The binder covers a patch of helices and loops where exposed isoleucines sit beside arginines and lysines. This surface belongs to the KH type-2 domain of small ribosomal subunit protein uS3 from Thermotoga maritima, and the binder is an antibody Fv. All structures and binding changes here are computed, not measured.

Target: IRKIIKNKYYHAGISEIYVERPDAERINITVKTARPGIIIGRKGSEITSLREELERKFNRRVVINIEEIK

Starting design: VH: QVQLVESGGGVVRPGRSLRLSCAASGFTFSSYHMNWVRQAPGKGLEWVAYINYPGNKKYYRDSVKGRFTISRDDSKNTLYLQMNSLRTEDTAVYYCARLPDFPGGDPDSEDNDEVWGLGTTVTVSS VL: DIVMTQSPLSLSVTPGEPASISCRSSQSHREKYNFSFLDWYLQKPGHSPQLLIYLISDRASGVPDRFSGSGSGTEYTLKISRVEAEDVGVYYCMQEHDGKDTFGQGTKLEIK

Here is the predicted structure of the unmutated complex.
Amino acid sequence: IRKIIKNKYYHAGISEIYVERPDAERINITVKTARPGIIIGRKGSEITSLREELERKFNRRVVINIEEIK
Amino acid sequence: QVQLVESGGGVVRPGRSLRLSCAASGFTFSSYHMNWVRQAPGKGLEWVAYINYPGNKKYYRDSVKGRFTISRDDSKNTLYLQMNSLRTEDTAVYYCARLPDFPGGDPDSEDNDEVWGLGTTVTVSS
Amino acid sequence: DIVMTQSPLSLSVTPGEPASISCRSSQSHREKYNFSFLDWYLQKPGHSPQLLIYLISDRASGVPDRFSGSGSGTEYTLKISRVEAEDVGVYYCMQEHDGKDTFGQGTKLEIK
């Protein structure tokens, strides 16, 4: 998971990625970044695509939270 | 060379329909989100509609919702705007635009540039 | 729906001098991510609009570094450190809320 996000969004200035599995069906991801708009995209297009890709790859319900660092 | 060419504009009476086309070349059209933006004579820019890749999400400004339909045909590299029940306030130059997908890849790549067509003129008058 | 308000609506600048354009949004922010998007466009006379600044402060490809954007919350600023003749045109701010884009009214920049 961390490698996929870092490789895709290396220009976003990612400092940390927290991955949490509250149960067997879900993955919660928190991405701390200097440039959150790069990961979110216009109208949420990038983050929606990322969430769907991860859900397909890991067959789990994925929630992604983006936190700005400055 | 990345290019967008709009067509289908014209002069019509209120209540009529027009279909605008935006022909894309020089890039992988099926990988990009697209906008329609209009500009009335002597006025500012006004966003009209958006369609995502692959075309399952569409957004409209409230004043055109229910009257206009954005669509795409990726096999023909063409974006469409079906404009029904036209009104005089729809008179404008209509631009299509290729939106960058911030930043799906290298932000310095020309593939992430926002590209606009030259526009097509729609005049709705009695 | 949001309203984007630009100030001034018209600006006349001596070449080589700075210019500043303000943009105010009637609503702040996306609630979930606690930040906002703000873009700046330039439409030169007789041309289609072009993206100048995106994500508040990032320059689009090929845009000179004399252009800079800043701001947060509901207030944003585009600055041109030294205006050149090629900078003539109408500048628009634009922000997306809930899938809908809204442009400001435009600011016309002219050379004295």
């Amino acid at each position: 998971i961390r490698k996929i996000i870092k490789n895709k969004y290396y220009h976003a200035g990612i400092s940390e990625i927290y991955v949490e599995r509250p149960d067997a069906e879900r993955i919660n991801i928190t991405v701390k970044t200097a440039r959150p708009g790069i990961i979110i995209g216009r109208k949420g297009s990038e983050i929606t695509s990322l969430r769907e890709e991860l859900e397909r790859k890991f067959n789990r319900r994925v929630v992604i939270n983006i936190e700005e660092i400055k | 060379q990345v290019q967008l060419v709009e067509s289908g504009g014209g002069v019509v009476r209120p209540g009529r329909s027009l279909r605008l086309s935006c022909a894309a070349s020089g890039f992988t059209f099926s990988s990009y989100h697209m906008n329609w933006v209009r500009q009335a004579p002597g006025k500012g820019l006004e966003w009209v509609a958006y369609i995502n890749y692959p075309g399952n999400k569409k957004y409209y400004r409230d004043s055109v919702k229910g009257r206009f339909t954005i669509s795409r045909d990726d096999s023909k590299n063409t974006l469409y705007l079906q404009m029904n029940s036209l009104r005089t306030e729809d008179t404008a130059v209509y631009y299509c635009a290729r939106l960058p997908d911030f930043p799906g890849g290298d932000p310095d790549s020309e593939d992430n540039d926002e590209v606009w067509g030259l526009g097509t003129t729609v005049t709705v008058s009695s | 729906d949001i309203v984007m308000t630009q100030s001034p609506l018209s600006l006349s600048v001596t070449p080589g001098e700075p210019a500043s354009i303000s943009c105010r949004s009637s609503q702040s922010h996306r609630e979930k991510y606690n930040f906002s998007f703000l873009d700046w466009y330039l439409q030169k006379p007789g041309h289609s609009p072009q993206l100048l600044i995106y994500l508040i402060s990032d320059r689009a490809s090929g845009v000179p570094d004399r252009f800079s954007g800043s701001g947060s919350g509901t207030e944003y600023t585009l600055k041109i450190s030294r205006v050149e003749a090629e900078d003539v045109g109408v500048y628009y701010c634009m922000q997306e809320h809930d899938g809908k884009d809204t442009f400001g009214q435009g600011t016309k920049l002219e050379i004295k």

Numbering runs sequentially along each chain rather than following an antibody scheme. At the start, acidic binder residues pair with target Arg35, Arg42 and Lys43, while light-chain aromatics cover target Pro36 and Ile40.

## Heavy-chain G104A

Does G104A in CDR-H3 make a worse binder than the starting design?

Result: No, predicted binding is about the same. Glycine and alanine both only graze target Glu46, so the added methyl finds little to do. Glycine stays.

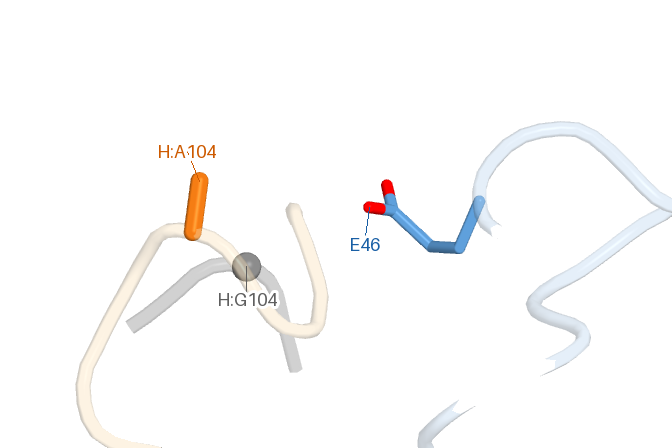
Heavy-chain G104A near target Glu46, with the old side chain gray, the new one orange and target residues blue. Only one of the repeated predictions is pictured each time, with dashes for its possible hydrogen bonds; some don't hold up in repeat predictions, and the text doesn't count them.

## Heavy-chain L99F

What is the verdict on L99F in CDR-H3?

Result: Favourable; predicted binding rises, and the replacement is kept. Leucine brushes target Arg42, while phenylalanine has no lasting contact, suggesting an indirect effect. That arginine changes partners, leaving heavy-chain Glu114 and light-chain Tyr41 to hydrogen-bond with the heavy-chain Pro100 backbone and rest against light-chain Phe37.

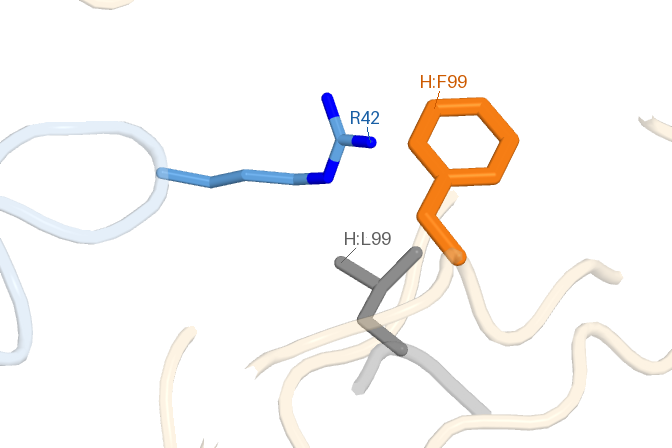
Heavy-chain L99F with target Arg42.

## Heavy-chain P100D

Does P100D, one position along, damage the interface?

Result: Yes, modelled binding suffers, so proline stays. An acid near target Arg42 looks attractive, but aspartate forms no salt bridge and simply keeps the backbone hydrogen bond. The contacts do not explain the loss.

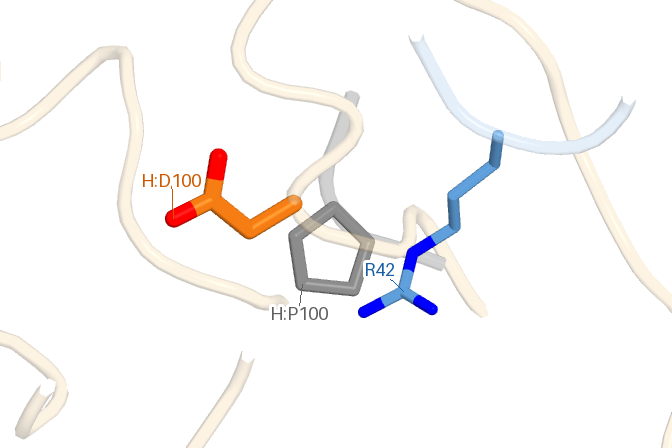
Heavy-chain P100D with target Arg42.

## Heavy-chain P100K

Is the P100K variant worse than the best design so far?

Result: No, it is predicted to bind better and is carried forward. The backbone bond to target Arg42 persists, heavy-chain Asp101 gains a hydrogen bond to that arginine's backbone, and heavy-chain Phe102 settles against target Ile38. Lysine may help by repositioning its neighbours. Removing proline cannot be the whole story, since aspartate does that too.

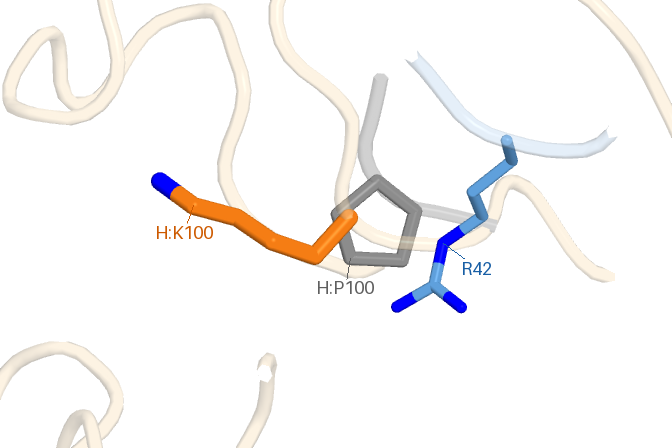
Heavy-chain P100K with target Arg42.

## Heavy-chain H33Q

How does H33Q in CDR-H1 rate for binding?

Result: Favourably; computed binding goes up, and glutamine is kept. Histidine leans on target Ser45 and hydrogen-bonds to it. Glutamine preserves the bond and adds one to the target Arg42 backbone, probably because its flexible amide can both donate and accept.

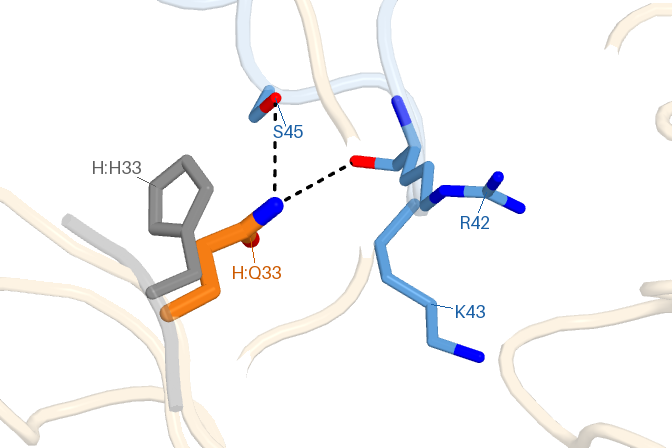
Heavy-chain H33Q with target Arg42, Lys43 and Ser45.

## Light-chain F35Q/D39Y

Does F35Q/D39Y in CDR-L1 harm the interface?

Result: Yes, binding is expected to suffer, and the pair is dropped. Glutamine gives up the phenylalanine's hold on target Pro36, Gly37 and Ile40. Tyrosine lies against target Arg42 but cannot make aspartate's salt bridge. Lost nonpolar contact is a plausible cause, though either replacement could contribute.

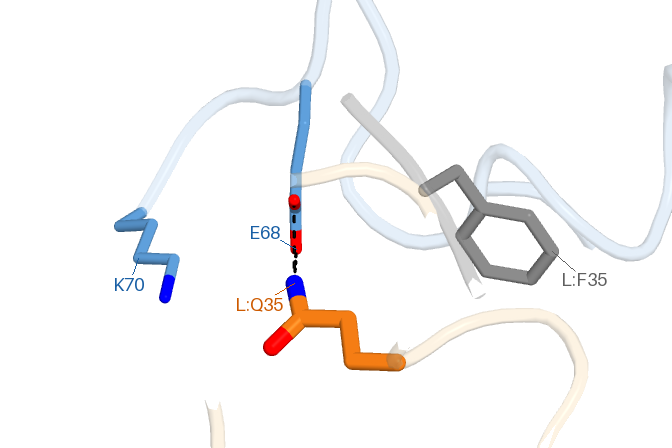
Light-chain F35Q with target Glu68 and Lys70, the old binder overlaid on the new pose.

## Light-chain K100F

Is the binder worse after K100F in CDR-L3?

Result: No, it is predicted to bind about as well. Lysine hardly reaches target Lys43, and the aromatic ring does no more. The replacement is not kept.

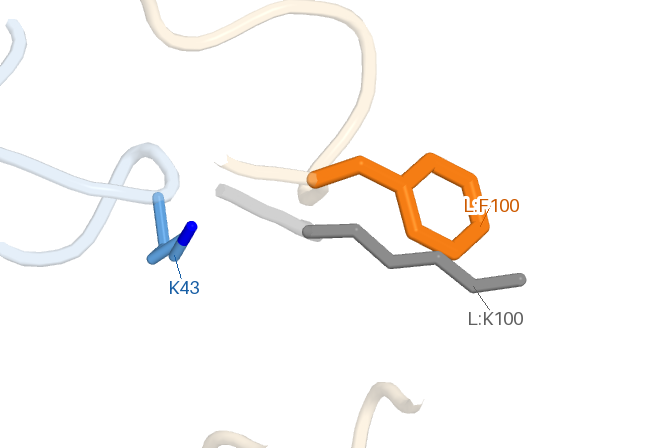
Light-chain K100F with target Lys43.

## Heavy-chain Y53R

What verdict does Y53R in CDR-H2 earn?

Result: Neutral; modelled binding is flat, so tyrosine stays. Arginine forms a salt bridge with target Glu46 where tyrosine has no stable contact. The cost of shedding water and fixing a flexible side chain may cancel the attraction.

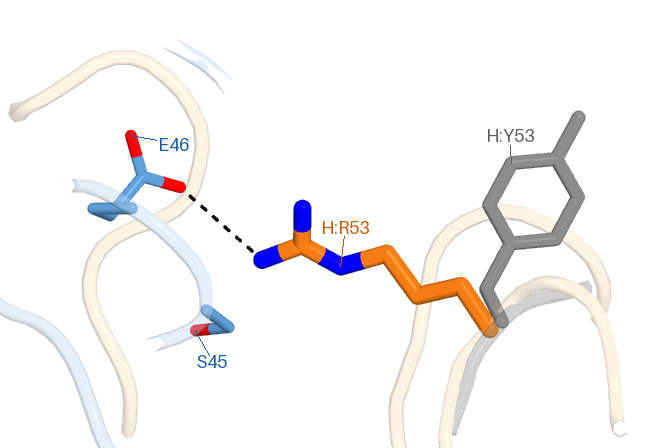
Heavy-chain Y53R with target Ser45 and Glu46.

## Light-chain K100S

Does K100S in CDR-L3 weaken the interface?

Result: No, predicted binding holds. Serine, like lysine and phenylalanine, only skims target Lys43, suggesting that this side chain matters little. Lysine remains.

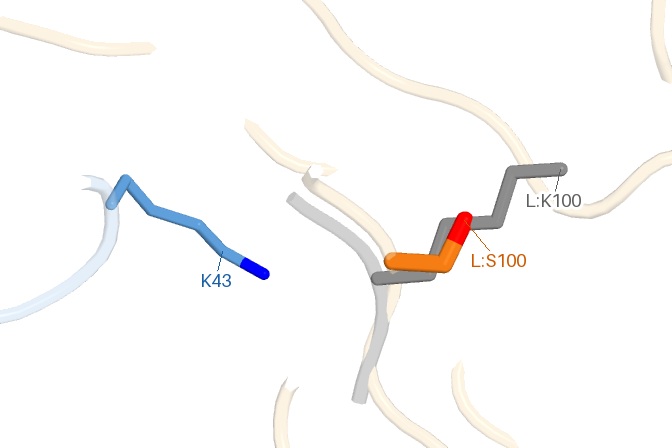
Light-chain K100S with target Lys43.

## Heavy-chain P103R/light-chain G99D

Does P103R/G99D, spanning CDR-H3 and CDR-L3, fall short of the best design so far?

Result: No, it is predicted to bind better, and both replacements are kept. Arginine, like proline, only grazes target Glu46, while aspartate loses glycine's backbone hydrogen bond to target Lys43. Other contacts also disappear, including the bond from heavy-chain Asp101 to target Ser45. None of this explains the gain, and neither replacement can take sole credit.

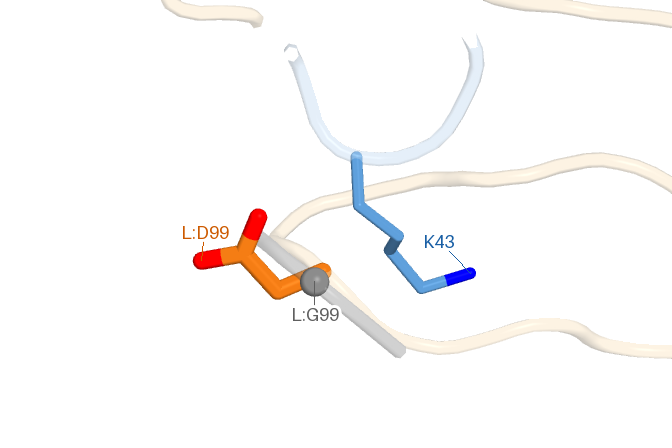
Light-chain G99D with target Lys43.

## Light-chain D39L

How should we judge D39L in CDR-L1?

Result: Neutral; computed binding is level, and aspartate stays. Leucine gives up the salt bridge to target Arg42, but light-chain Glu96 and Asp101 form their own with it, which probably compensates.

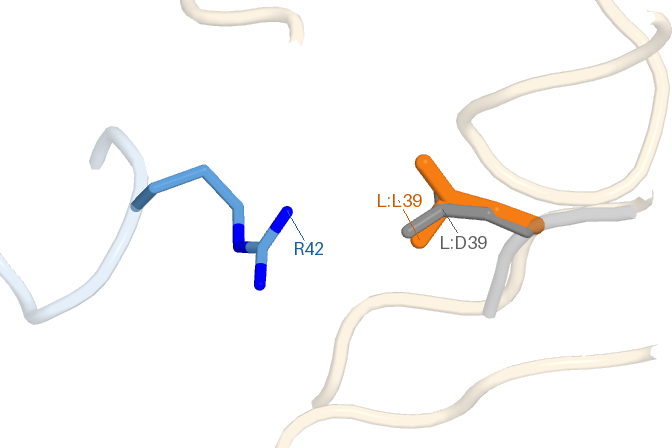
Light-chain D39L with target Arg42.

## Light-chain D99T

Does D99T in CDR-L3 damage the interface?

Result: No, binding is expected to hold. Both residues sit at the edge of contact with target Lys43, so the negative charge seems dispensable. Aspartate is retained.

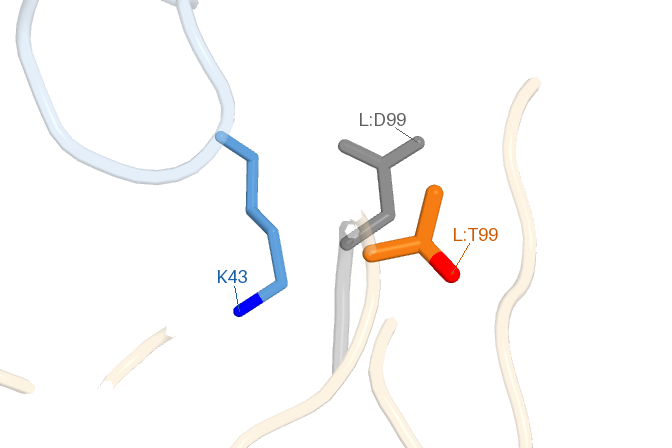
Light-chain D99T with target Lys43.

## Heavy-chain K100L/R103P

Does K100L/R103P in CDR-H3 make a worse binder?

Result: Yes, predicted binding is worse, and the variant is set aside. The backbone bond to target Arg42 and the glancing contact with target Glu46 both survive, and neighbouring residues even gain contacts. Removing two positive charges from an acid-rich loop might alter its preferred shape, but the contacts neither explain the loss nor separate the replacements.

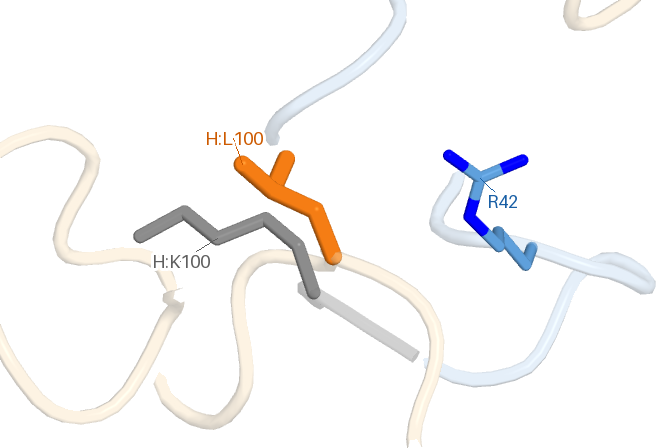
Heavy-chain K100L with target Arg42.

## Light-chain D99Q

What is the verdict on D99Q in CDR-L3?

Result: Neutral; predicted binding is flat, and aspartate stays. Glutamine makes the same marginal contact with target Lys43 as aspartate and threonine, again suggesting a tolerant position.

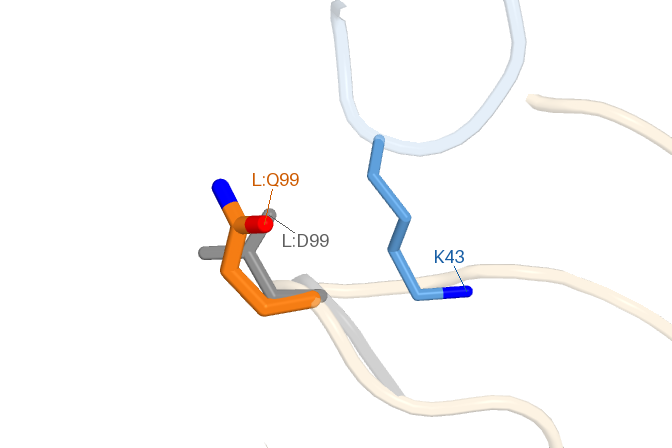
Light-chain D99Q with target Lys43.

## Heavy-chain Y50E/G105D

Does Y50E/G105D, spanning CDR-H2 and CDR-H3, hurt the interface?

Result: Yes, modelled binding suffers greatly, and neither replacement is kept. Glutamate keeps tyrosine's contact with target Lys43 and adds a salt bridge. Aspartate loses glycine's faint contacts with target Tyr9, Ile38 and Glu46. Hydrogen bonds also vanish between heavy-chain Asp101 and target Arg42, and between heavy-chain Gly104 and target Glu46. A disturbed CDR-H3 may outweigh the new bridge, though the blame cannot be divided.

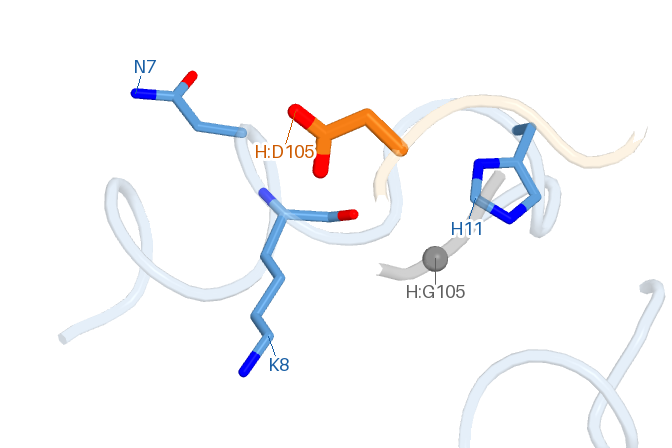
Heavy-chain G105D with target Asn7, Lys8 and His11, the old binder overlaid on the new pose.

## Heavy-chain F102E

Is the binder worse with F102E in CDR-H3?

Result: Yes, it is predicted to bind far worse, so phenylalanine stays. Glutamate still meets target Ile38, but puts a charge against a nonpolar side chain. The disruption appears to spread: heavy-chain Gln33 and Asp101 lose their bonds to the target Arg42 backbone, and that aspartate ends up near the like-charged target Glu46.

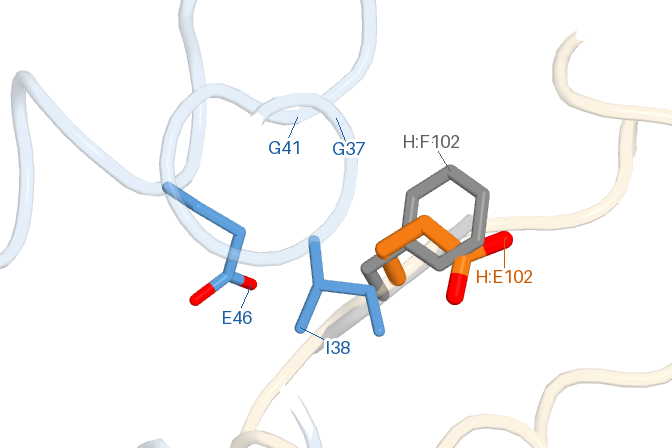
Heavy-chain F102E with target Gly37, Ile38, Gly41 and Glu46.

## What this target wants

The best design overall carries heavy-chain H33Q/L99F/P100K/P103R and light-chain G99D. It is predicted to bind far better than the start, with a confidently modelled interface.

Final design: VH: QVQLVESGGGVVRPGRSLRLSCAASGFTFSSYQMNWVRQAPGKGLEWVAYINYPGNKKYYRDSVKGRFTISRDDSKNTLYLQMNSLRTEDTAVYYCARFKDFRGGDPDSEDNDEVWGLGTTVTVSS VL: DIVMTQSPLSLSVTPGEPASISCRSSQSHREKYNFSFLDWYLQKPGHSPQLLIYLISDRASGVPDRFSGSGSGTEYTLKISRVEAEDVGVYYCMQEHDDKDTFGQGTKLEIK

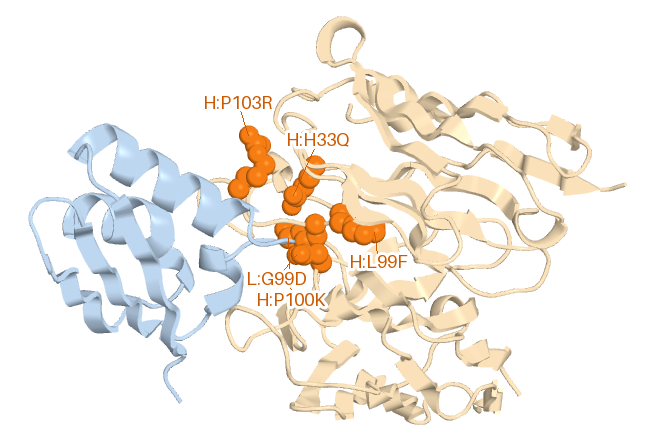
The final complex, with the target pale blue, the binder pale orange and side chains that differ from the start as orange spheres.

The predictions favour a binder that grips both the backbone and the charges of the target's Arg42–Lys43 loop. Heavy-chain Gln33 and Asp101 supply polar side chains for the arginine's backbone, with lysine the preferred neighbour at heavy-chain position 100. Light-chain acids meet the target's charges: Asp39 pairs with target Arg42, though nearby acids can stand in, Glu96 and Asp101 with target Lys43, and Asp58 with target Arg35.

Around that polar core, the models favour aromatics: heavy-chain Phe102 on target Ile38, and light-chain Tyr33, Phe35 and Phe37 around target Gly37 and Ile40. Heavy-chain Tyr50 and Tyr59 lie against target Lys43.

The predictions argue against adding acids to CDR-H3 merely because the target is basic, and against making the aromatic contacts polar. They offer little reward for a salt bridge from heavy-chain position 53, or for further tuning of light-chain positions 99 and 100.